Minibinder changes against cobalt-precorrin-6A reductase

The target was cobalt-precorrin-6A reductase from Hyphomicrobiales, possibly a single domain of it: MTRTVLILGGTREAAMLAAEIVAAHPDWRVITSLAGRTQAAEPVAGETRTGGFGGPEGLAAYLRAEGVTDLIDTTHPYARRISANAERAAAIAGVPLEVRTRRPWERQPGDDWIEVSSEAEAASALPAGARALLALGRQHLKPFAGRDDVFFLVRMVDQPAAPLPLKHHAIITGKPGQADEEAALLRTHAIDHIVCRNSGGDRSHGKIAAARTLRIPVIMIGR

The starting binder, 89 residues long: EKFLKNEEKAKNYLAQYIYFFFLVLANDKQMDEFYEKFKYYFKRGDYDKFREFLKEFIKDNFGLELTEEELNDFMDALQESDDLYDFLY

Modelled complex:
């Protein structure tokens, strides 16, 4: 059965899915919608397009014009109110919609994960006098503010414009490193705990691999 | 049934890849404005200001009022994206 598949998302997951479909079904047409980024000319399997659709009606028009038979949303937000527009576009065009989500990191042998359900629980789980890497966004730091006995190494995209609500901290900025670089970072700052969310993906996994090697507990905040 | 379980887990992943708003809802002009503001605020560390921009941008352009939890999830997605640094730098 020949199909024309549109994949929503300029993500690694979308690229992997496109390659999988093209390999399994070489006679199918696969179109990947990209976010208009300045990425190098690395090919995505199948065809690509860039830019927005201008709402559910615009997406539906595209689906009809290109003869799309299957819509796959790899960008899917779990917020149902927000994703209703992809569902509406699929319904208008009469095509099935499949939603794919990014896989979380999976525990590996040697991982010492302490799973908690909130930032407040994570703050409580830190031992007295700990030195912790906080790999959380600024919006999640307040629960740690009362831990005056803990040194926090805070990872941020760039230097924050406003002071952090943490008594003893240092800030690191920029792209997370691979496992070796993260291990060096952890050693340099004498970090004995990591606090993070399970974001999945490759770019931020280095700290998890480093923690495994150094036998550092990871306080993993659940979703 | 399978999709319902994945959808609940996907709430934690919406924040990782919020291209859905911009590939489906937004026209090119709206996407350009979002990316310009995102780059501007994130490179300056003005995360709280971007968060407020995001709330108003989504409301004004798409009629959606995000909760504080949804805004936090959106911010988390942007910060955890594999594409973040290639976009910013």
């Amino acid at each position: 059965m020949t199909r024309t598949v549109l994949i929503l998302g300029g993500t690694r997951e979308a690229a992997m899915l496109a390659a999988e479909i093209v390999a399994a079904h070489p006679d199918w047409r696969v179109i990947t919608s990209l976010a208009g980024r300045t990425q190098a000319a690395e090919p995505v399997a199948g065809e690509t397009r860039t830019g927005g659709f201008g709402g559910p009606e615009g997406l539906a028009a595209y689906l009809r014009a290109e003869g799309v038979t299957d819509l796959i949303d790899t960008t899917h937000p779990y917020a149902r109110r927000i994703s209703a527009n992809a569902e509406r576009a699929a319904a208008i065009a009469g095509v099935p919609l499949e939603v794919r989500t990014r896989r979380p990191w999976e525990r590996q042998p040697g991982d010492d994960w302490i799973e908690v359900s909130s930032e407040a629980e994570a703050a409580s789980a830190l031992p007295a006098g700990a030195r912790a890497l906080l790999a959380l966004g600024r919006q999640h730091l307040k629960p740690f503010a009362g831990r005056d006995d803990v040194f926090f190494l805070v990872r941020m995209v760039d230097q924050p414009a406003a002071p952090l609500p943490l008594k003893h901290h240092a800030i690191i900025t920029g792209k997370p490193g691979q496992a070796d670089e993260e291990a060096a970072l952890l050693r340099t700052h004498a970090i004995d705990h990591i606090v993070c969310r399970n974001s999945g993906g490759d770019r931020s996994h280095g700290k998890i691999a480093a923690a495994r090697t150094l036998r550092i507990p990871v306080i993993m905040i659940g979703r | 049934e399978k999709f319902l379980k994945n959808e609940e887990k996907a709430k934690n992943y919406l924040a990782q890849y919020i291209y859905f708003f911009f590939l489906v809802l937004a026209n090119d002009k709206q996407m350009d404005e979002f990316y310009e503001k995102f780059k501007y605020y994130f490179k300056r560390g003005d995360y709280d200001k971007f968060r407020e921009f995001l709330k108003e941008f989504i409301k004004d352009n798409f009629g959606l009022e995000l909760t504080e939890e949804e805004l936090n999830d959106f911010m988390d997605a942007l910060q955890e994206s594999d594409d973040l640094y290639d976009f910013l730098y």

The site ran from the target's glycine-rich loop at Gly9, past Tyr78 and Ile82, to Arg102, Gln139, Lys175 and Arg203. All structures and outcomes were computed rather than measured, and each shift in binding reflects a model's assessment of the predicted interface. Every candidate was built on and compared with the best design so far, called the reference.

The first candidate combined Q16W and M75H. Binder Gln16 had no steady target contact, and Met75 only grazed target Gln139. Here the changes lowered predicted binding. The model could not place the binder reliably. Tryptophan may have been too bulky, but its effect could not be separated from the histidine's.

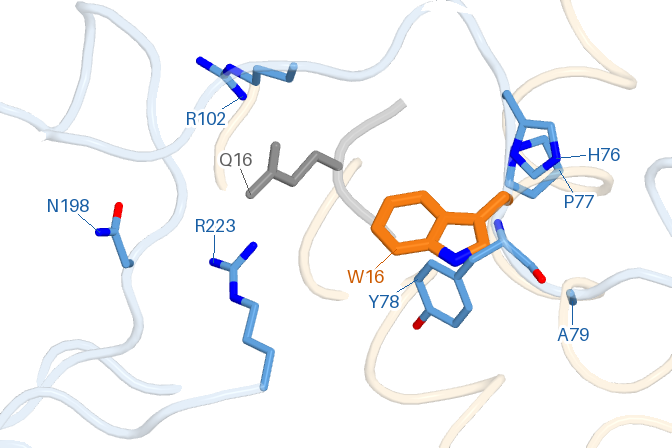
Q16W laid onto the reference pose near target His76, Tyr78 and Arg102, with the old side chain gray, the new one orange and target residues blue. In every panel, a dashed line is a polar contact in that particular model; only those that persist from model to model count as bonds in the text.

Next came E7Q, Q16A and D48F. Binder Glu7 and Gln16 had no regular partners, while Asp48 formed a salt bridge with target Arg138. The modelled interaction lost strength against the reference. Again no dependable pose emerged. Phenylalanine cannot keep a salt bridge, which offered one possible explanation.

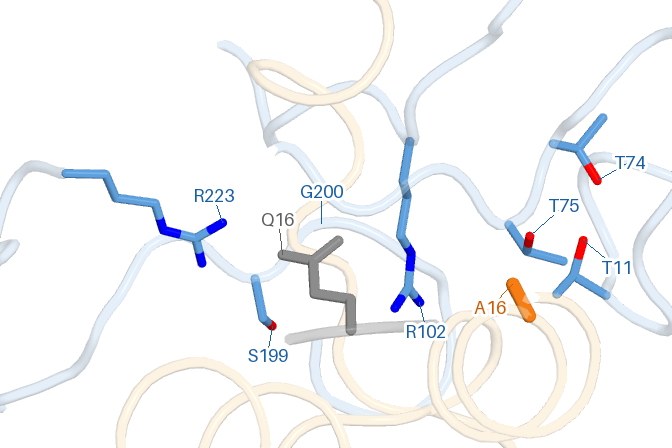
Q16A laid onto the reference pose near target Thr11, Thr75 and Arg102.

Another candidate carried L23F, V24T and D76Q. Binder Leu23 lay against target Leu8 and Gly9, and Val24 touched Asn85 and made a backbone hydrogen bond with Gly55. Binder Asp76 hydrogen-bonded to target Gln139 and His140 and paired with Arg197. Following these changes, the binder was expected to bind less tightly. Its placement was uncertain, and either crowding at position 23 or the lost charge at 76 could have contributed.

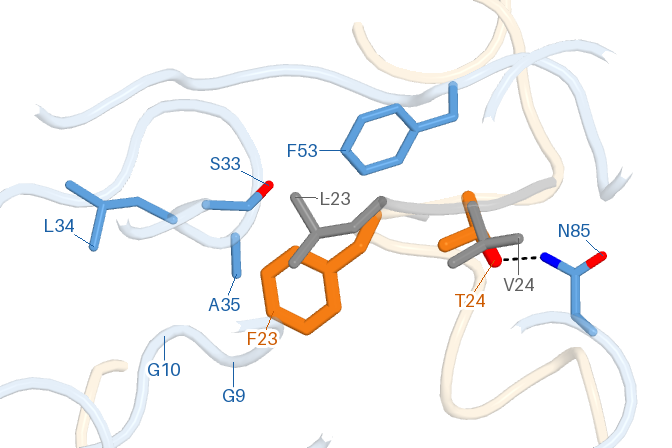
L23F and V24T near target Gly9, Leu34, Phe53 and Asn85.

Q16N was then paired with D82E. Binder Gln16 had no lasting contact, while Asp82 formed a salt bridge with target Arg102 and hydrogen-bonded to the Arg203 backbone. Here the pair raised predicted binding, and the candidate became the reference. Asn16 hydrogen-bonded to the backbone of target Gly10 and Ala35. Glu82 kept the salt bridge and also reached target Gly201 and the Asp202 backbone. Both the short amide and the longer acid plausibly helped by finding exposed backbone.

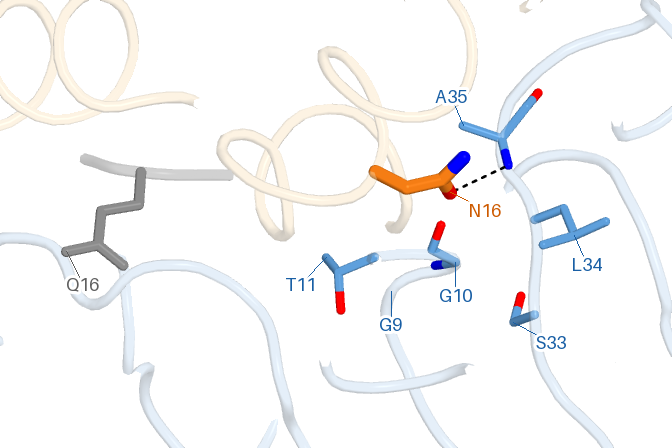
Q16N near target Gly9, Gly10, Leu34 and Ala35, with the earlier binder laid onto the candidate's pose.

E80N and E82T followed. Binder Glu80 hydrogen-bonded to target His76 and paired with Arg197, while Glu82 paired with Arg102. The computed interaction lost a great deal of strength against the reference. No reliable pose was found. Removing both acids from an arginine-rich patch was the likely cause.

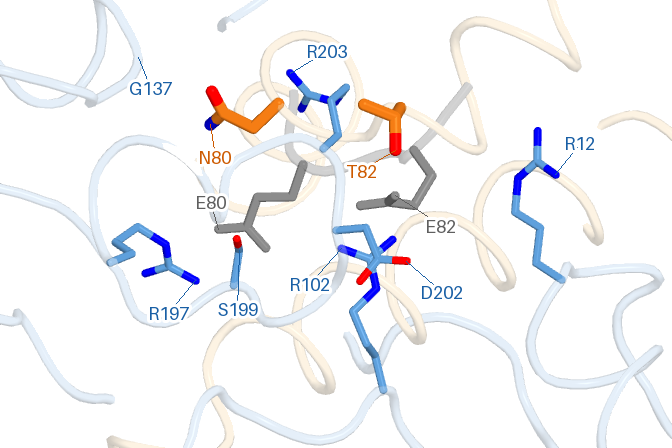
E82T and E80N laid onto the reference pose near target Arg102, Arg197 and Arg203.

The next changes were F20N and A26P. Binder Phe20 rested against target Leu8, Thr75, Asn85 and Ala86, and Ala26 brushed Gly52. Following these changes, the binder was predicted to bind far more tightly, and both were kept in the new reference. The pose shifted. Asn20 hydrogen-bonded to the target's Gly9 backbone and sat against Thr75 and Ile82, while binder Glu8, Lys11 and Asn12 engaged target Arg37. Pro26 made no steady contact. A smaller polar residue may have let the first helix settle differently, though proline could also have helped by stiffening the loop.

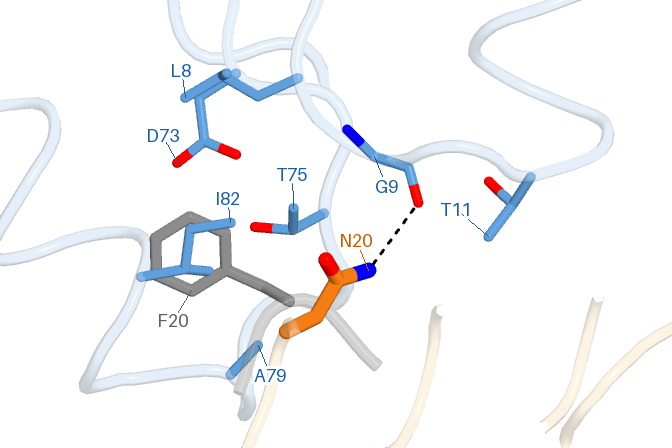
F20N near target Leu8, Gly9, Thr75 and Ile82.

Y47F came with D73M. Binder Tyr47 leaned on target Arg138, and Asp73 touched Tyr78 and formed a salt bridge with Arg80. Here predicted binding held steady, so the reference stayed. Phe47 contacted target Arg138 and Gln139, and Met73 lay along Tyr78 and Arg80. The hydroxyl seemed dispensable, and packing may have offset the lost salt bridge.

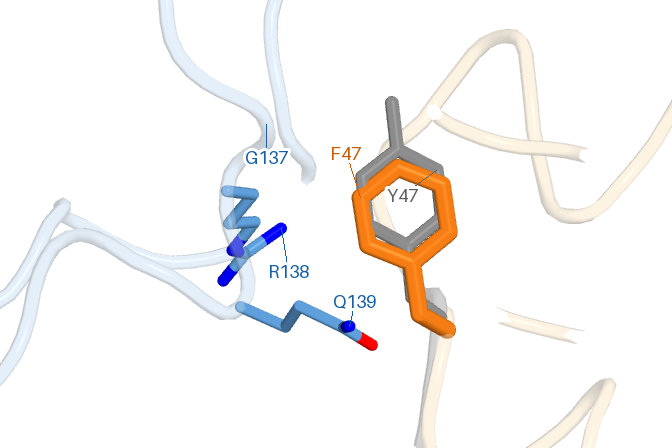
Y47F near target Gly137, Arg138 and Gln139.

K2L and E69R altered binder Lys2, which had no stable partner, and Glu69, which just reached target Arg80. The modelled interaction kept about the strength of the reference, and neither change was retained. Leu2 found no partner either. Arg69 sat near the like charge of target Arg80, perhaps tolerated because both side chains could move aside.

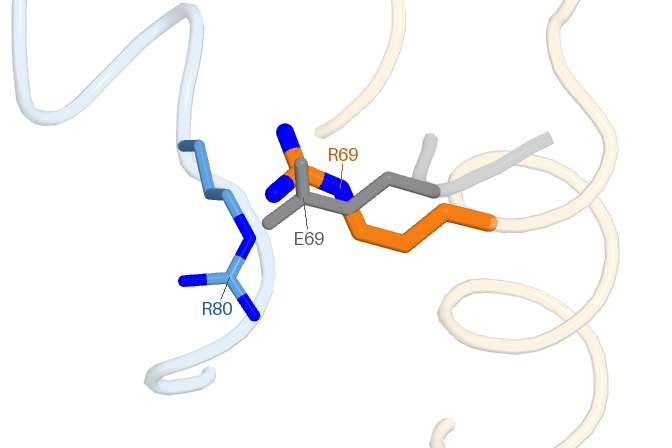
E69R beside target Arg80.

F21H and E82K were tried together. Binder Phe21 nestled against target His76, Tyr78 and Ala79, while Glu82 paired with Arg102 and hydrogen-bonded to the backbone of Asp202 and Arg203. Following these changes, the binder was expected to bind less tightly. His21 no longer reached target His76, and Lys82 made only a backbone hydrogen bond with Arg12. A positive charge among arginines and a smaller, more polar ring were both plausible liabilities.

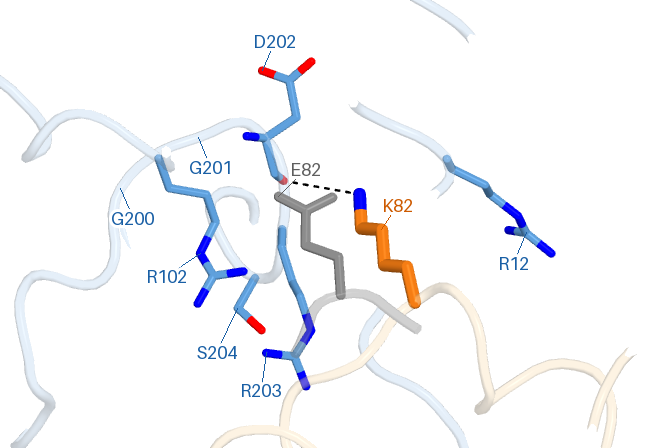
E82K near target Arg12, Arg102, Asp202 and Arg203.

The following candidate had M31D and E70D. Binder Met31 skimmed target Arg37, and Glu70 formed a salt bridge with Arg81. Here the changes sharply lowered predicted binding. Asp31 paired with target Arg37, but binder Glu8 and Lys11 lost their contacts with it, and Asp70 scarcely reached Arg81. The new acid may have competed with the first helix for Arg37, while the shortened one probably lacked the reach for its salt bridge.

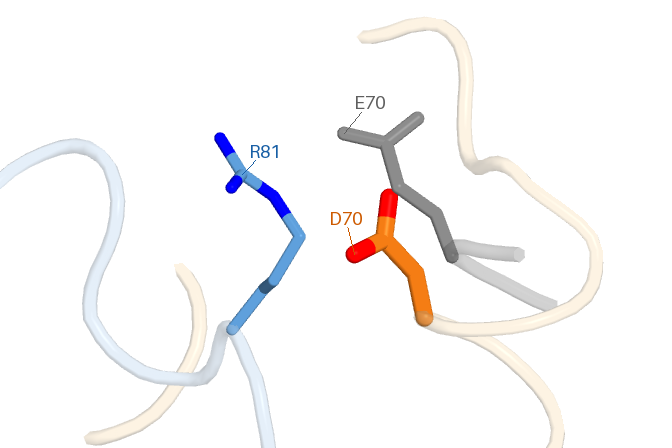
E70D beside target Arg81.

N16Q and E82D restored the starting residues at those positions. Binder Asn16 hydrogen-bonded to the backbone of target Gly10 and Ala35, and Glu82 engaged Arg102 and the loop around Asp202. The predicted interaction roughly matched the reference, which was left unchanged. Gln16 bonded to the backbone of target Gly9 and Ala35, and Asp82 paired with Arg12 and Arg102. In the shifted pose, having an amide and an acid apparently mattered more than their lengths.

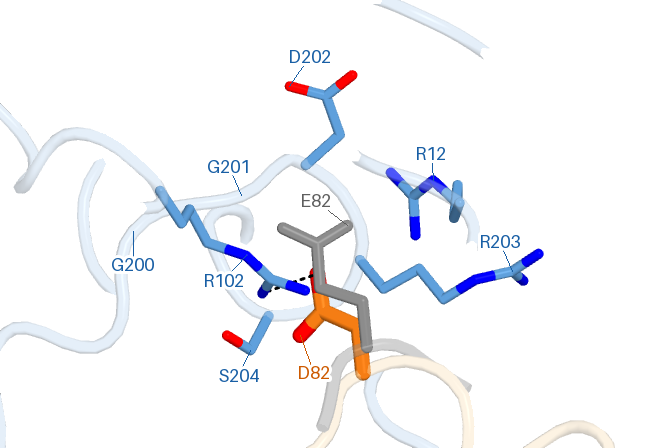
E82D near target Arg12, Arg102 and Arg203.

F21L and M75F came next. Binder Phe21 sat against target His76, Tyr78 and Ala79, and Met75 was at the edge of Gln139. Following these changes, the binder was predicted to bind far less tightly. Leu21 lost target His76, as histidine had, and Phe75 still only grazed Gln139. Binder Lys9 and Lys11 also lost their contacts with target Glu42 and Arg37. Losing the ring at 21 seemed the likelier cause, although it was never tested alone.

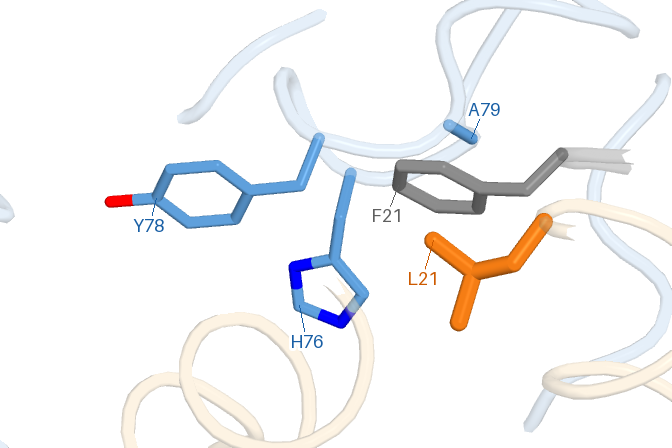
F21L near target His76, Tyr78 and Ala79.

Another candidate combined K5Q, K9D and M75Y. Binder Lys5 had no steady contact, Lys9 formed a salt bridge with target Glu42, and Met75 brushed Gln139. Here the changes raised predicted binding, and all three passed into the reference. Gln5 stayed free, Asp9 lightly touched target Ala41, and Tyr75 packed against Gln139. Binder Phe3 also settled onto target Thr11, Arg12 and Ala15. The added packing, or less positive charge facing a basic site, may have outweighed the lost salt bridge.

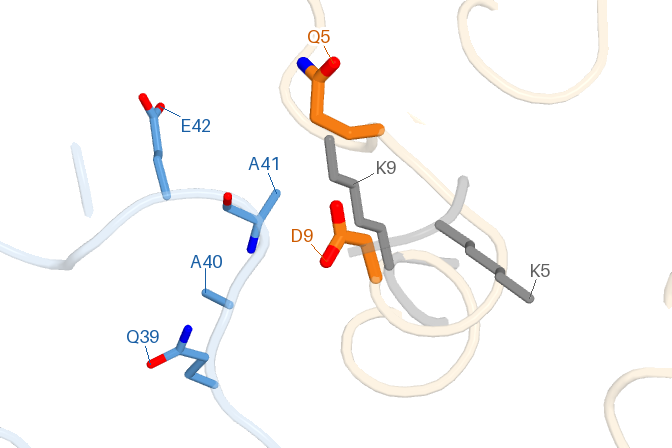
K9D and K5Q near target Gln39, Ala41 and Glu42.

N27D and I58A changed binder Asn27 and Ile58, neither of which regularly touched the target. The computed interaction kept about the strength of the reference, and the changes were dropped. Neither replacement made a steady contact, which probably explained the lack of effect.

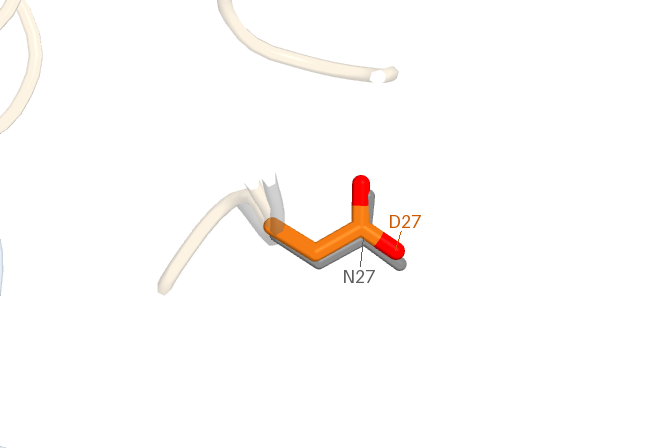
N27D, with no target residue close enough to draw.

Y47F returned alongside Y85W. Binder Tyr47 now rested on target Gln139, and Tyr85 on Val157, Lys175 and Pro176. Following these changes, the binder was expected to bind about as tightly as the reference, which stayed. Phe47 added target Arg138, and Trp85 added Met156 and Gly174. Binder Glu82 lost its salt bridge with target Arg12 and Tyr89 its contact with Lys175, so gains and losses may have cancelled.

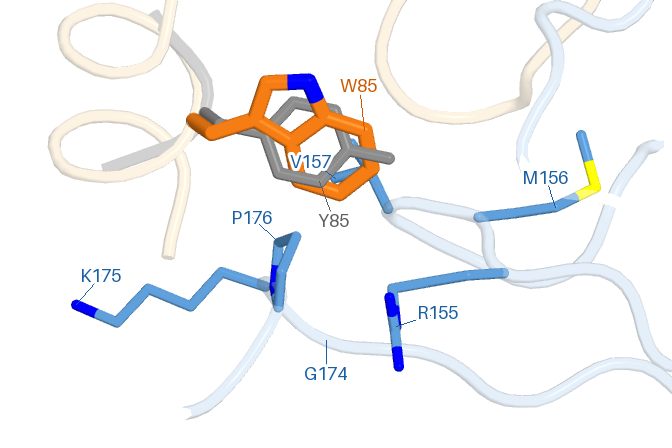
Y85W near target Met156, Val157, Lys175 and Pro176.

L25E, D28S and L71R were made together. Binder Leu25 lay against target Ala35 and Gly51, Asp28 paired with Arg37, and Leu71 had no steady contact. Here predicted binding stayed about level, and the changes were not kept. Glu25 hydrogen-bonded to the target's Gly52 backbone, while Ser28 and Arg71 found no partners. The Asp28 salt bridge appeared expendable, perhaps because the first helix already engaged Arg37.

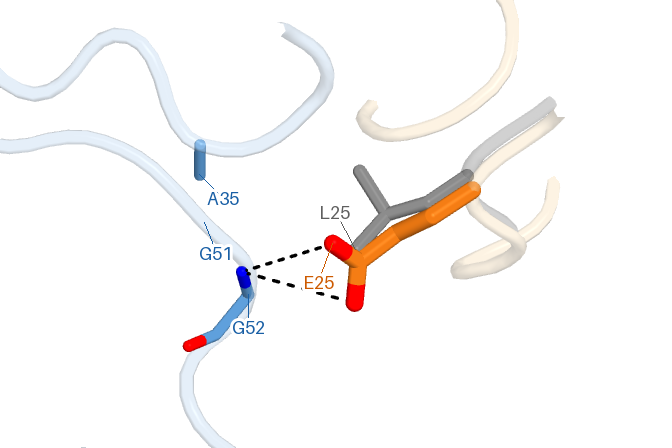
L25E near target Ala35, Gly51 and Gly52.

The best design overall carried K5Q, K9D, Q16N, F20N, A26P, M75Y and D82E. It had a confidently modelled interface and was predicted to bind far better than the start: EKFLQNEEDAKNYLANYIYNFFLVLPNDKQMDEFYEKFKYYFKRGDYDKFREFLKEFIKDNFGLELTEEELNDFYDALQESEDLYDFLY

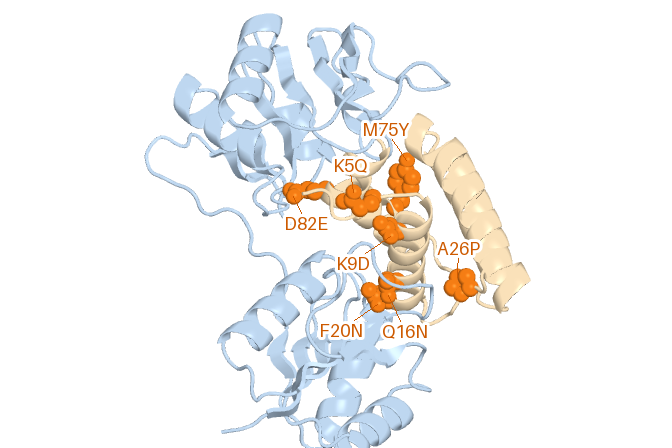
The final complex, with the target pale blue, the binder pale orange and side chains that differ from the start as orange spheres.

The predictions favored a binder that offered amides to the target's exposed backbone and acids to its arginines. At binder positions 16 and 20, that meant amides facing target Gly9, Gly10 and Ala35, with asparagine at 20 and either asparagine or glutamine at 16 once the pose had shifted. Position 82 suited glutamate or aspartate among target Arg12, Arg102 and Arg203. The favored design also kept binder Glu70 on target Arg81, Glu8 and Asn12 on Arg37, Asp76 on Gln139 and His140, and Glu80 on His76.

Aromatic residues supplied much of the packing: binder Phe21 against target His76, Tyr78 and Ala79, Tyr75 against Gln139, and tyrosine or tryptophan at 85 against Val157 to one side and Lys175 and Pro176 to the other. The predictions argued against replacing Phe21 with leucine or histidine, removing or reversing the charge at 82, and shortening Glu70 while adding an acid at 31. Because the changes always came in groups, these preferences for individual positions remained inferences.